The target is the ribosomal protein S18 acetylase RimI-like enzyme from Hyphomicrobiales.

Target sequence: MTGIVAIRRLTGDDVDAVADVYRQSFGQRLPWLSGVNARDEDRLFFRETVFPQCALWGAIDNGRVIGFAAVRGIWLDHLYVLPEFQSRGVGSMLLRHCQAQSGELQLWTFQQNCGASRFYEAHGFDLIRTTENPESNDKEPDALYHWKRAPGLDSAPPIEDVVGV

Starting minibinder: MDIDKMTISEMYRAFYEAAKESGNQQARQDVRNAFNQYREAGGRDSEEYRQWFKSIYRFYLKR

None of these binders has been made or tested, and every structure and binding effect described here is a prediction.

We begin with E48F in the binder's third helix, where the glutamate has no lasting contact with the target. Predicted affinity is much higher, and this candidate becomes the incumbent, the design to beat. The new ring lies against the target's T49, Q53 and R72, probably covering surface that the glutamate left unused. Elsewhere, binder Q29 gains hydrogen bonds to target T109 and the F110 backbone, while a few packing contacts fall away.

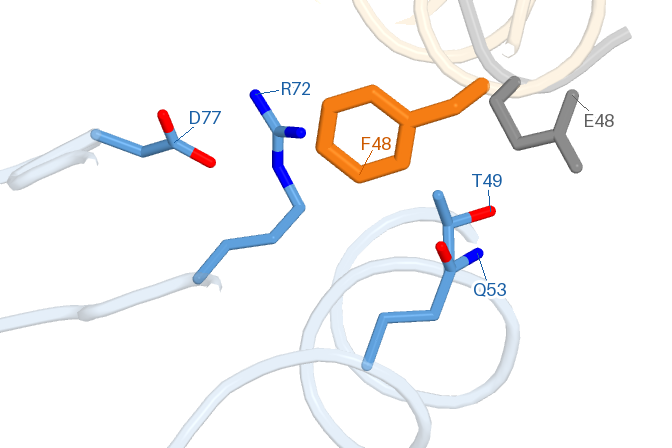
E48F near target T49, Q53, R72 and D77, with the old binder laid onto the new pose; in close-ups the old side chain is gray, the new one orange and the target's residues blue. Each close-up shows one of several predicted models, with close polar atoms joined by dashes; the description keeps to bonds found in a majority of the models.

Y57R, in the same helix, replaces a tyrosine that has no steady partner on the target. Predicted affinity comes out lower. The arginine finds no partner either. Binder R58 gains a salt bridge to target E41 and binder Q26 leaves target F26, but these shifts do not clearly explain the loss.

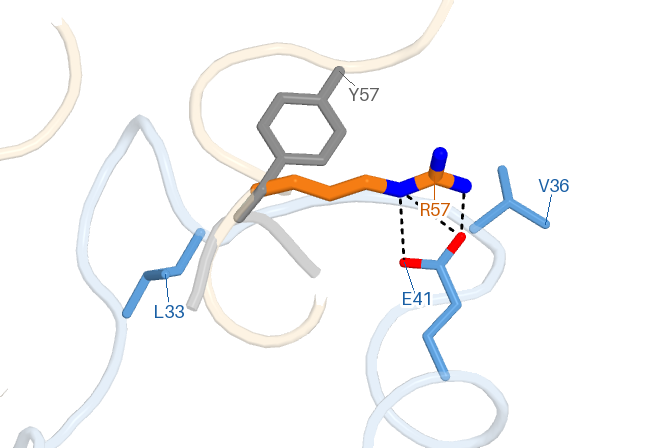
Y57R, shown with target L33, V36 and E41.

In the second helix, binder R28 rests on target F110 and forms a salt bridge with E140. The candidate R28M has much lower predicted affinity. Methionine only grazes target F110 and D138, and the salt bridge is gone. A long, greasy side chain apparently cannot stand in for a positive charge beside this acidic loop.

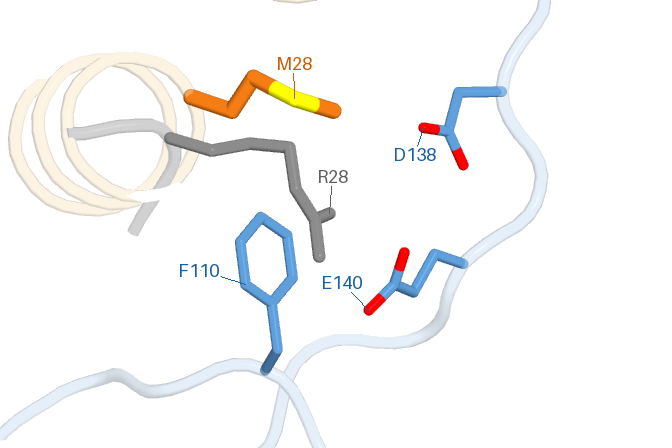
R28M beside target F110, D138 and E140.

N24D alters the binder's loop between the first two helices, where the asparagine hydrogen-bonds to the backbone of target F26. The substitution lowers predicted affinity. Aspartate sits against target R29 and L30 instead, and binder Q26 again loses its packing on F26. The missing hydrogen bond may be the cost, since an aspartate side chain lacks the amide that can donate one.

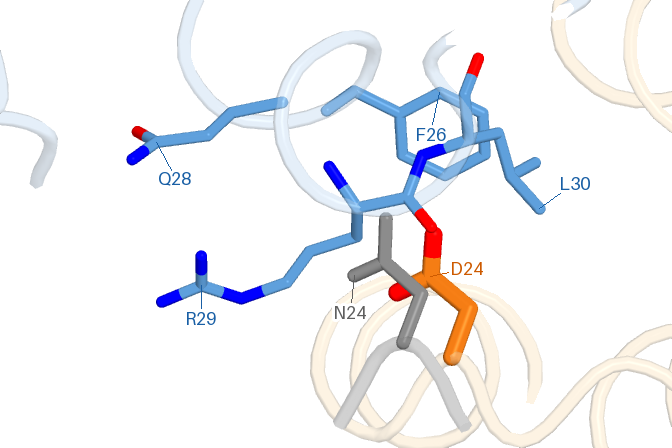
N24D with target F26, Q28, R29 and L30.

Back at binder R28, with its contacts to target F110 and E140, the next substitution is R28Q. Predicted affinity is far lower. The complex cannot be modelled with confidence, so there are no new contacts to interpret. Glutamine is polar but, like methionine, uncharged, which suggests that the positive charge matters here.

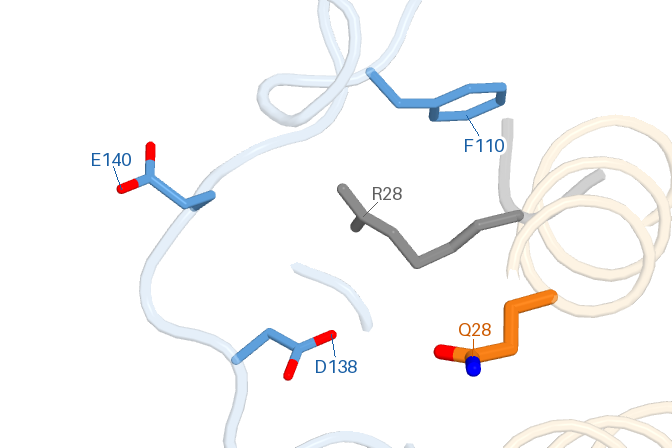
R28Q and target residues F110, D138 and E140.

F48D puts an aspartate in place of the binder ring that lies on target T49, Q53 and R72. The result is a much lower predicted affinity. Aspartate makes no lasting contact, and binder Q29 loses its hydrogen bonds to target T109 and F110. Despite the nearby arginine, neither acidic residue tried here engages this patch, which seems to reward a broad nonpolar surface.

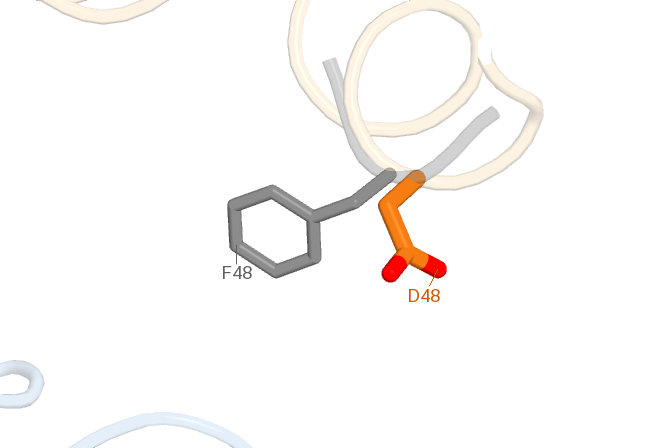
F48D, with the old binder laid onto the new pose and no target residue close enough to be drawn.

Binder F35, in the second helix, leans on target E135. With F35V, predicted affinity is far lower, and no reliable pose emerges. That is a large effect for so modest a contact. Valine is smaller and less suited to a helix, so the substitution may disturb the binder's own structure as well.

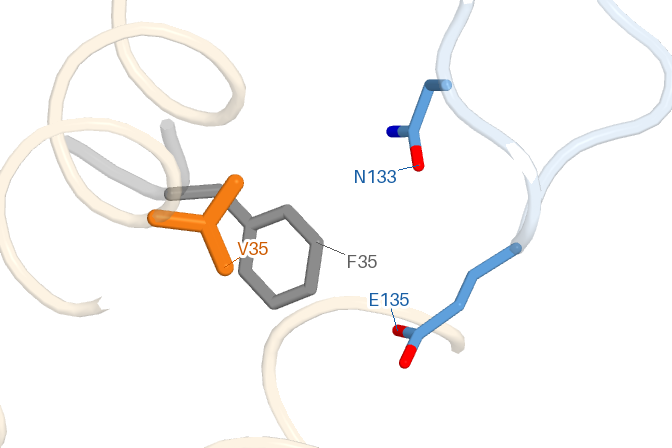
F35V near target N133 and E135.

Y49Q exchanges a tyrosine in the binder's third helix that hydrogen-bonds to target R72. This candidate has lower predicted affinity than the incumbent. Glutamine holds no steady contact, and binder D30 slips off target F26. Although an amide can form hydrogen bonds, it probably lacks the reach and rigidity that bring the tyrosine hydroxyl to R72.

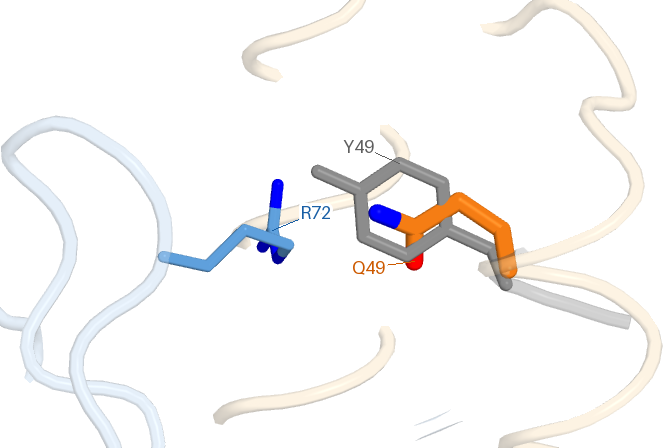
Y49Q alongside target R72.

R32K and F35L arrive together in the second helix. Binder R32 packs against target F110, N133 and D142, forms salt bridges with D138 and D142, and hydrogen-bonds to the E140 backbone, while binder F35 touches E135. Predicted affinity is much lower for the pair, and the pose is too uncertain to read. Lysine may be unable to reproduce arginine's spread of hydrogen bonds, or leucine may be a poor substitute for the ring; this candidate cannot separate the two.

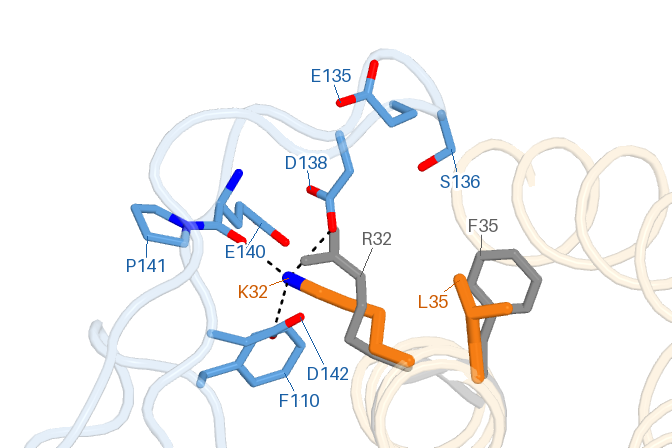
R32K and F35L with target F110, E135, S136, D138, E140, P141 and D142.

S55F changes a serine in the binder's third helix that touches target F45. Predicted affinity is much higher, and the substitution joins E48F in a new incumbent. The phenylalanine keeps F45 and also reaches target Y22, E41 and D42, likely filling an aromatic-lined space that serine left mostly empty. Binder K20 gains a salt bridge to target D138 and binder Q26 a hydrogen bond to Y80, although binder Q29 lets go of T109 and F110.

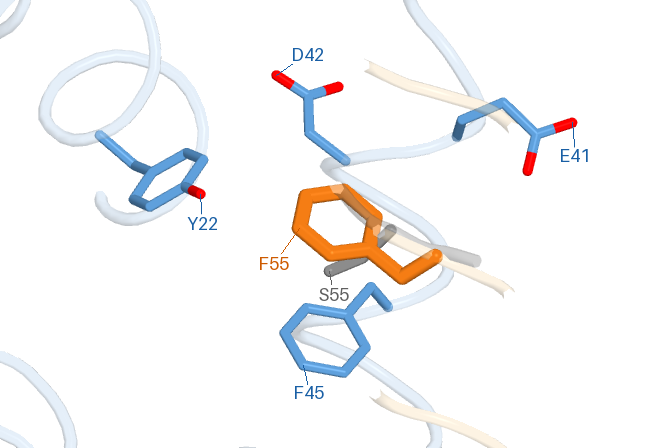
S55F among target Y22, E41, D42 and F45.

Next comes E40N in the binder's second helix, where the glutamate lies against target W75 and W108 and pairs with R129. Here predicted affinity is lower. Asparagine retains only the W75 contact, and the recently gained bonds from binder K20 and Q26 disappear. Being shorter and neutral, it presumably can neither span the tryptophans nor complement the arginine.

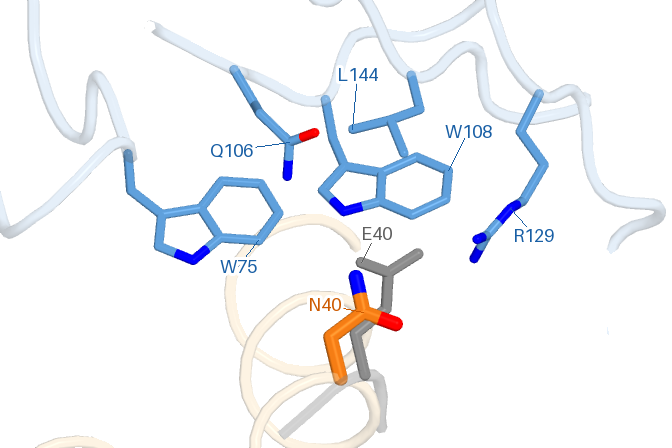
E40N with target W75, Q106, W108, R129 and L144.

The following candidate combines R13E and K62R. Binder R13, in the first helix, forms a salt bridge with target E135, while binder K62, near the C terminus, has no regular contact. Together they give higher predicted affinity, and both are carried forward. E13 merely brushes target N137, but R62 forms a salt bridge with target E41 and hydrogen-bonds through its backbone to W32. Binder Y16 and Q29 also gain hydrogen bonds to target E140 and N113. The new anchor at the tail is a plausible reason, though neither substitution is tested alone.

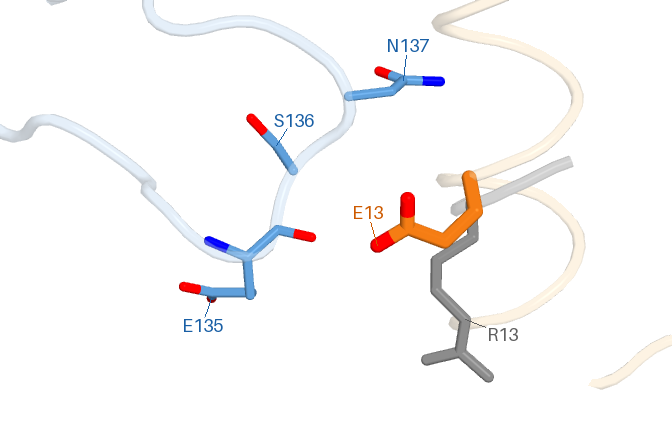
R13E near target E135, S136 and N137.

E17M and L61T are also paired. Binder E17, in the first helix, hardly reaches target N137, and binder L61, at the end of the third, has no steady target contact. Predicted affinity is far lower. Methionine finds no partner and threonine just skims target W32. Binder Y60 loses its hydrogen bond and packing with target Y22, and binder F59 leaves G27. The helix end may have shifted, but this pair alone cannot tell us which substitution is responsible.

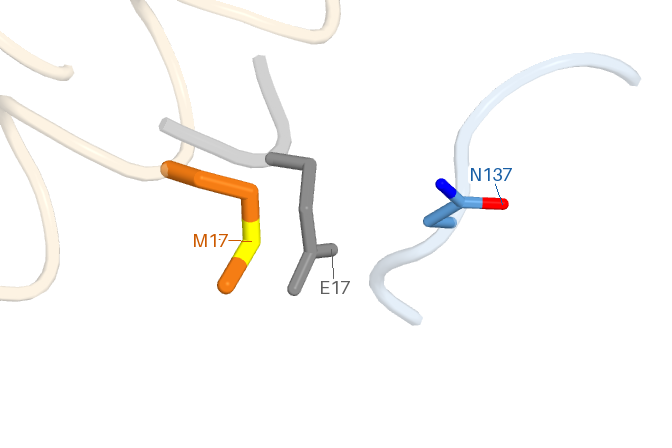
E17M beside target N137.

Y16N concerns a tyrosine in the binder's first helix that rests on target D138 and hydrogen-bonds to both D138 and E140. Predicted affinity is about the same, and the incumbent stays. Asparagine makes only a glancing contact with target S136, while binder R28 gains a salt bridge to D138. That may compensate, or the tyrosine's bonds may be worth less than they appear.

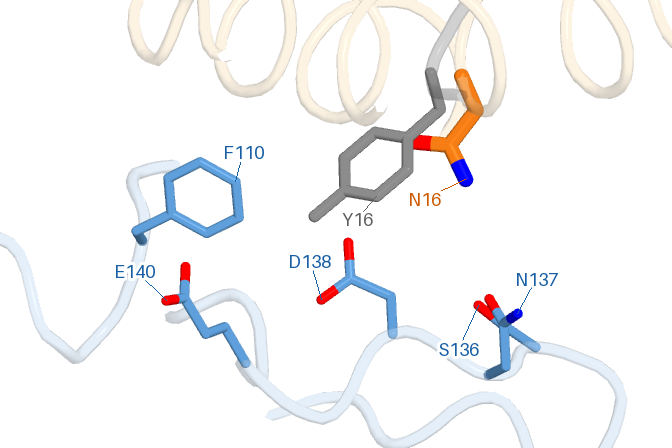
Y16N with target F110, S136, N137, D138 and E140.

E17G removes the binder side chain that grazes target N137. Predicted affinity hardly moves, so the substitution is not kept. Glycine makes no lasting contact, and binder E13 now sits near the like charge of target E135. The glutamate at position 17 seems to contribute little.

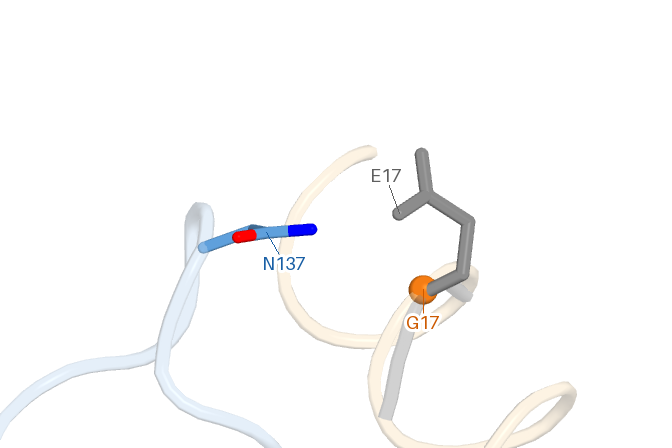
E17G next to target N137.

Binder F59, in the third helix, nestles among target Y22, R23, F26, G27, L30 and D42. For F59N, predicted affinity is much lower. Asparagine only brushes target A38 and D42, and binder Q29 loses its bond to N113. A small polar side chain probably leaves this largely hydrophobic pocket unfilled.

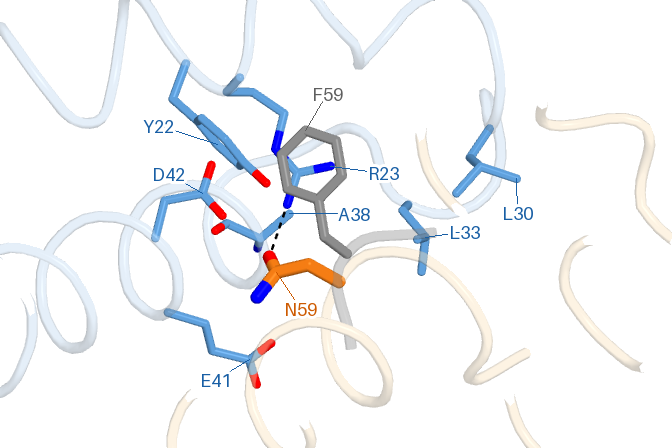
F59N with target Y22, R23, L30, L33, A38, E41 and D42.

Now E17M appears by itself, again replacing the binder glutamate that faintly touches target N137. Predicted affinity is essentially unchanged, and we keep the incumbent. Methionine has no steady partner, and binder Q29's bond to target N113 lapses. This points to L61T, alone or in combination, as the source of the earlier large loss, perhaps because leucine supports the end of the helix better than threonine does.

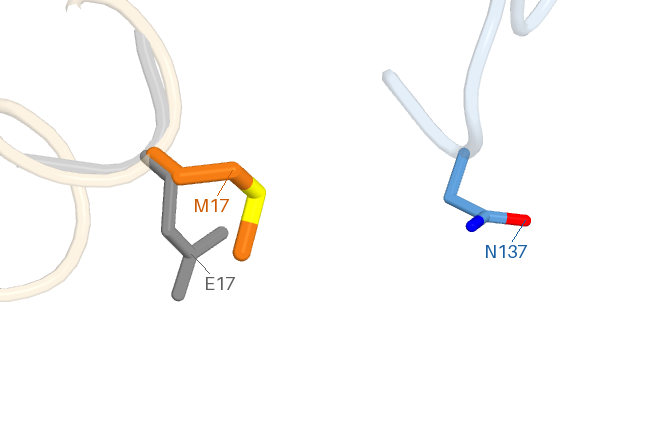
E17M on its own, with target N137.

R28K and Q37S both fall in the second helix. Binder R28 packs on target F110 and E140 and forms a salt bridge with the latter, while binder Q37 lies on target W75 and hydrogen-bonds to R72 and D77. The pair leaves predicted affinity about level and is not adopted. Lysine preserves the F110 contact and the salt bridge, consistent with a need for positive charge. Serine is only loosely near target R72, W75 and W108, so the glutamine's bonds look dispensable, unless gains elsewhere mask their loss.

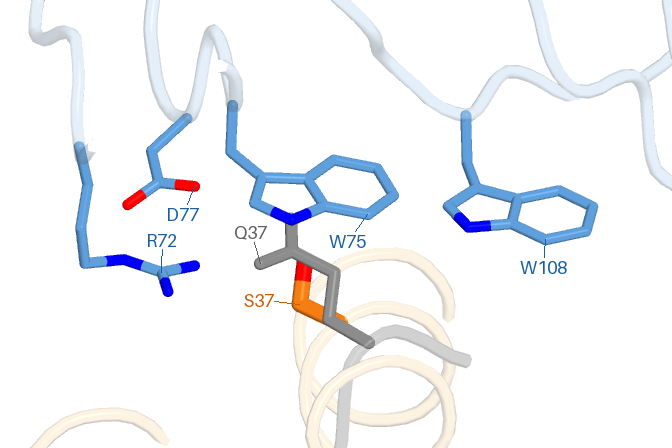
Q37S with target R72, W75, D77 and W108.

F48L and F55L exchange two rings in the binder's third helix. F48 covers target T49, Q53 and R72, and F55 sits against Y22, D42, F45 and F46. Predicted affinity is far lower, and the candidate yields no trustworthy pose. Leucine is hydrophobic too, so the size or flat shape of a ring probably matters at one or both positions.

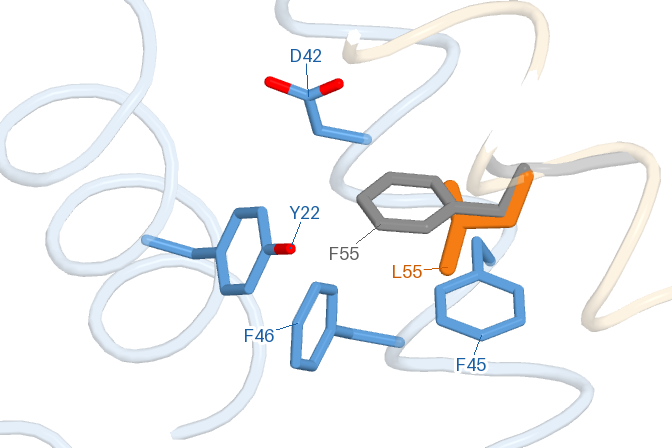
F55L near target Y22, D42, F45 and F46, with the variant laid onto the earlier design's pose.

The best design overall is therefore the incumbent carrying R13E, E48F, S55F and K62R. Its predicted affinity is much higher than that of the starting binder, and its interface is modelled with confidence.

Final sequence: MDIDKMTISEMYEAFYEAAKESGNQQARQDVRNAFNQYREAGGRDSEFYRQWFKFIYRFYLRR

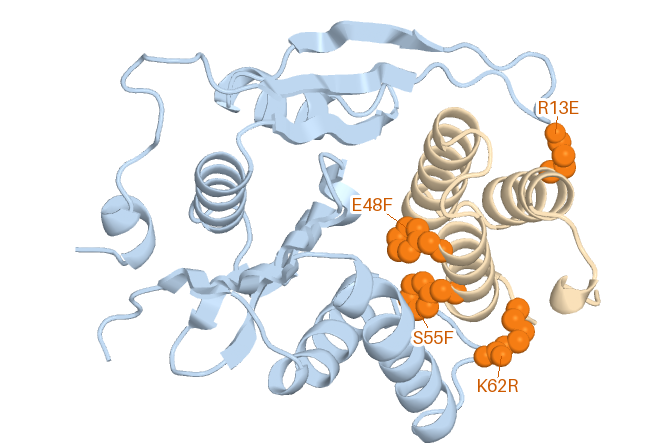
The whole final complex, with the target pale blue, the binder pale orange and the side chains that differ from the start as orange spheres.

For this target, the predictions favor an aromatic face on the binder's third helix. F48 covers target T49, Q53 and R72, F55 meets Y22, F45 and F46, and F59 fills the pocket by Y22, F26 and L30. Alongside them, binder Y49 reaches target R72 and binder Y60 bonds to Y22.

On the second helix, they favor complementary charges: arginine or probably lysine at binder position 28 for target E140, and glutamate at 40 for target R129. Binder R32, engaging target D138 and D142, is worth keeping, as is R62, pairing with target E41, though neither is tested in isolation. Binder positions 16, 17 and probably 37 appear tolerant.

The predictions argue against small or polar replacements for the third helix's contacting rings, leucine at both 48 and 55, a neutral residue at 28 and aspartate at 24. They also counsel care with binder F35, Y57 and probably L61, where substitutions lower predicted affinity even though the original side chains touch little or none of the target.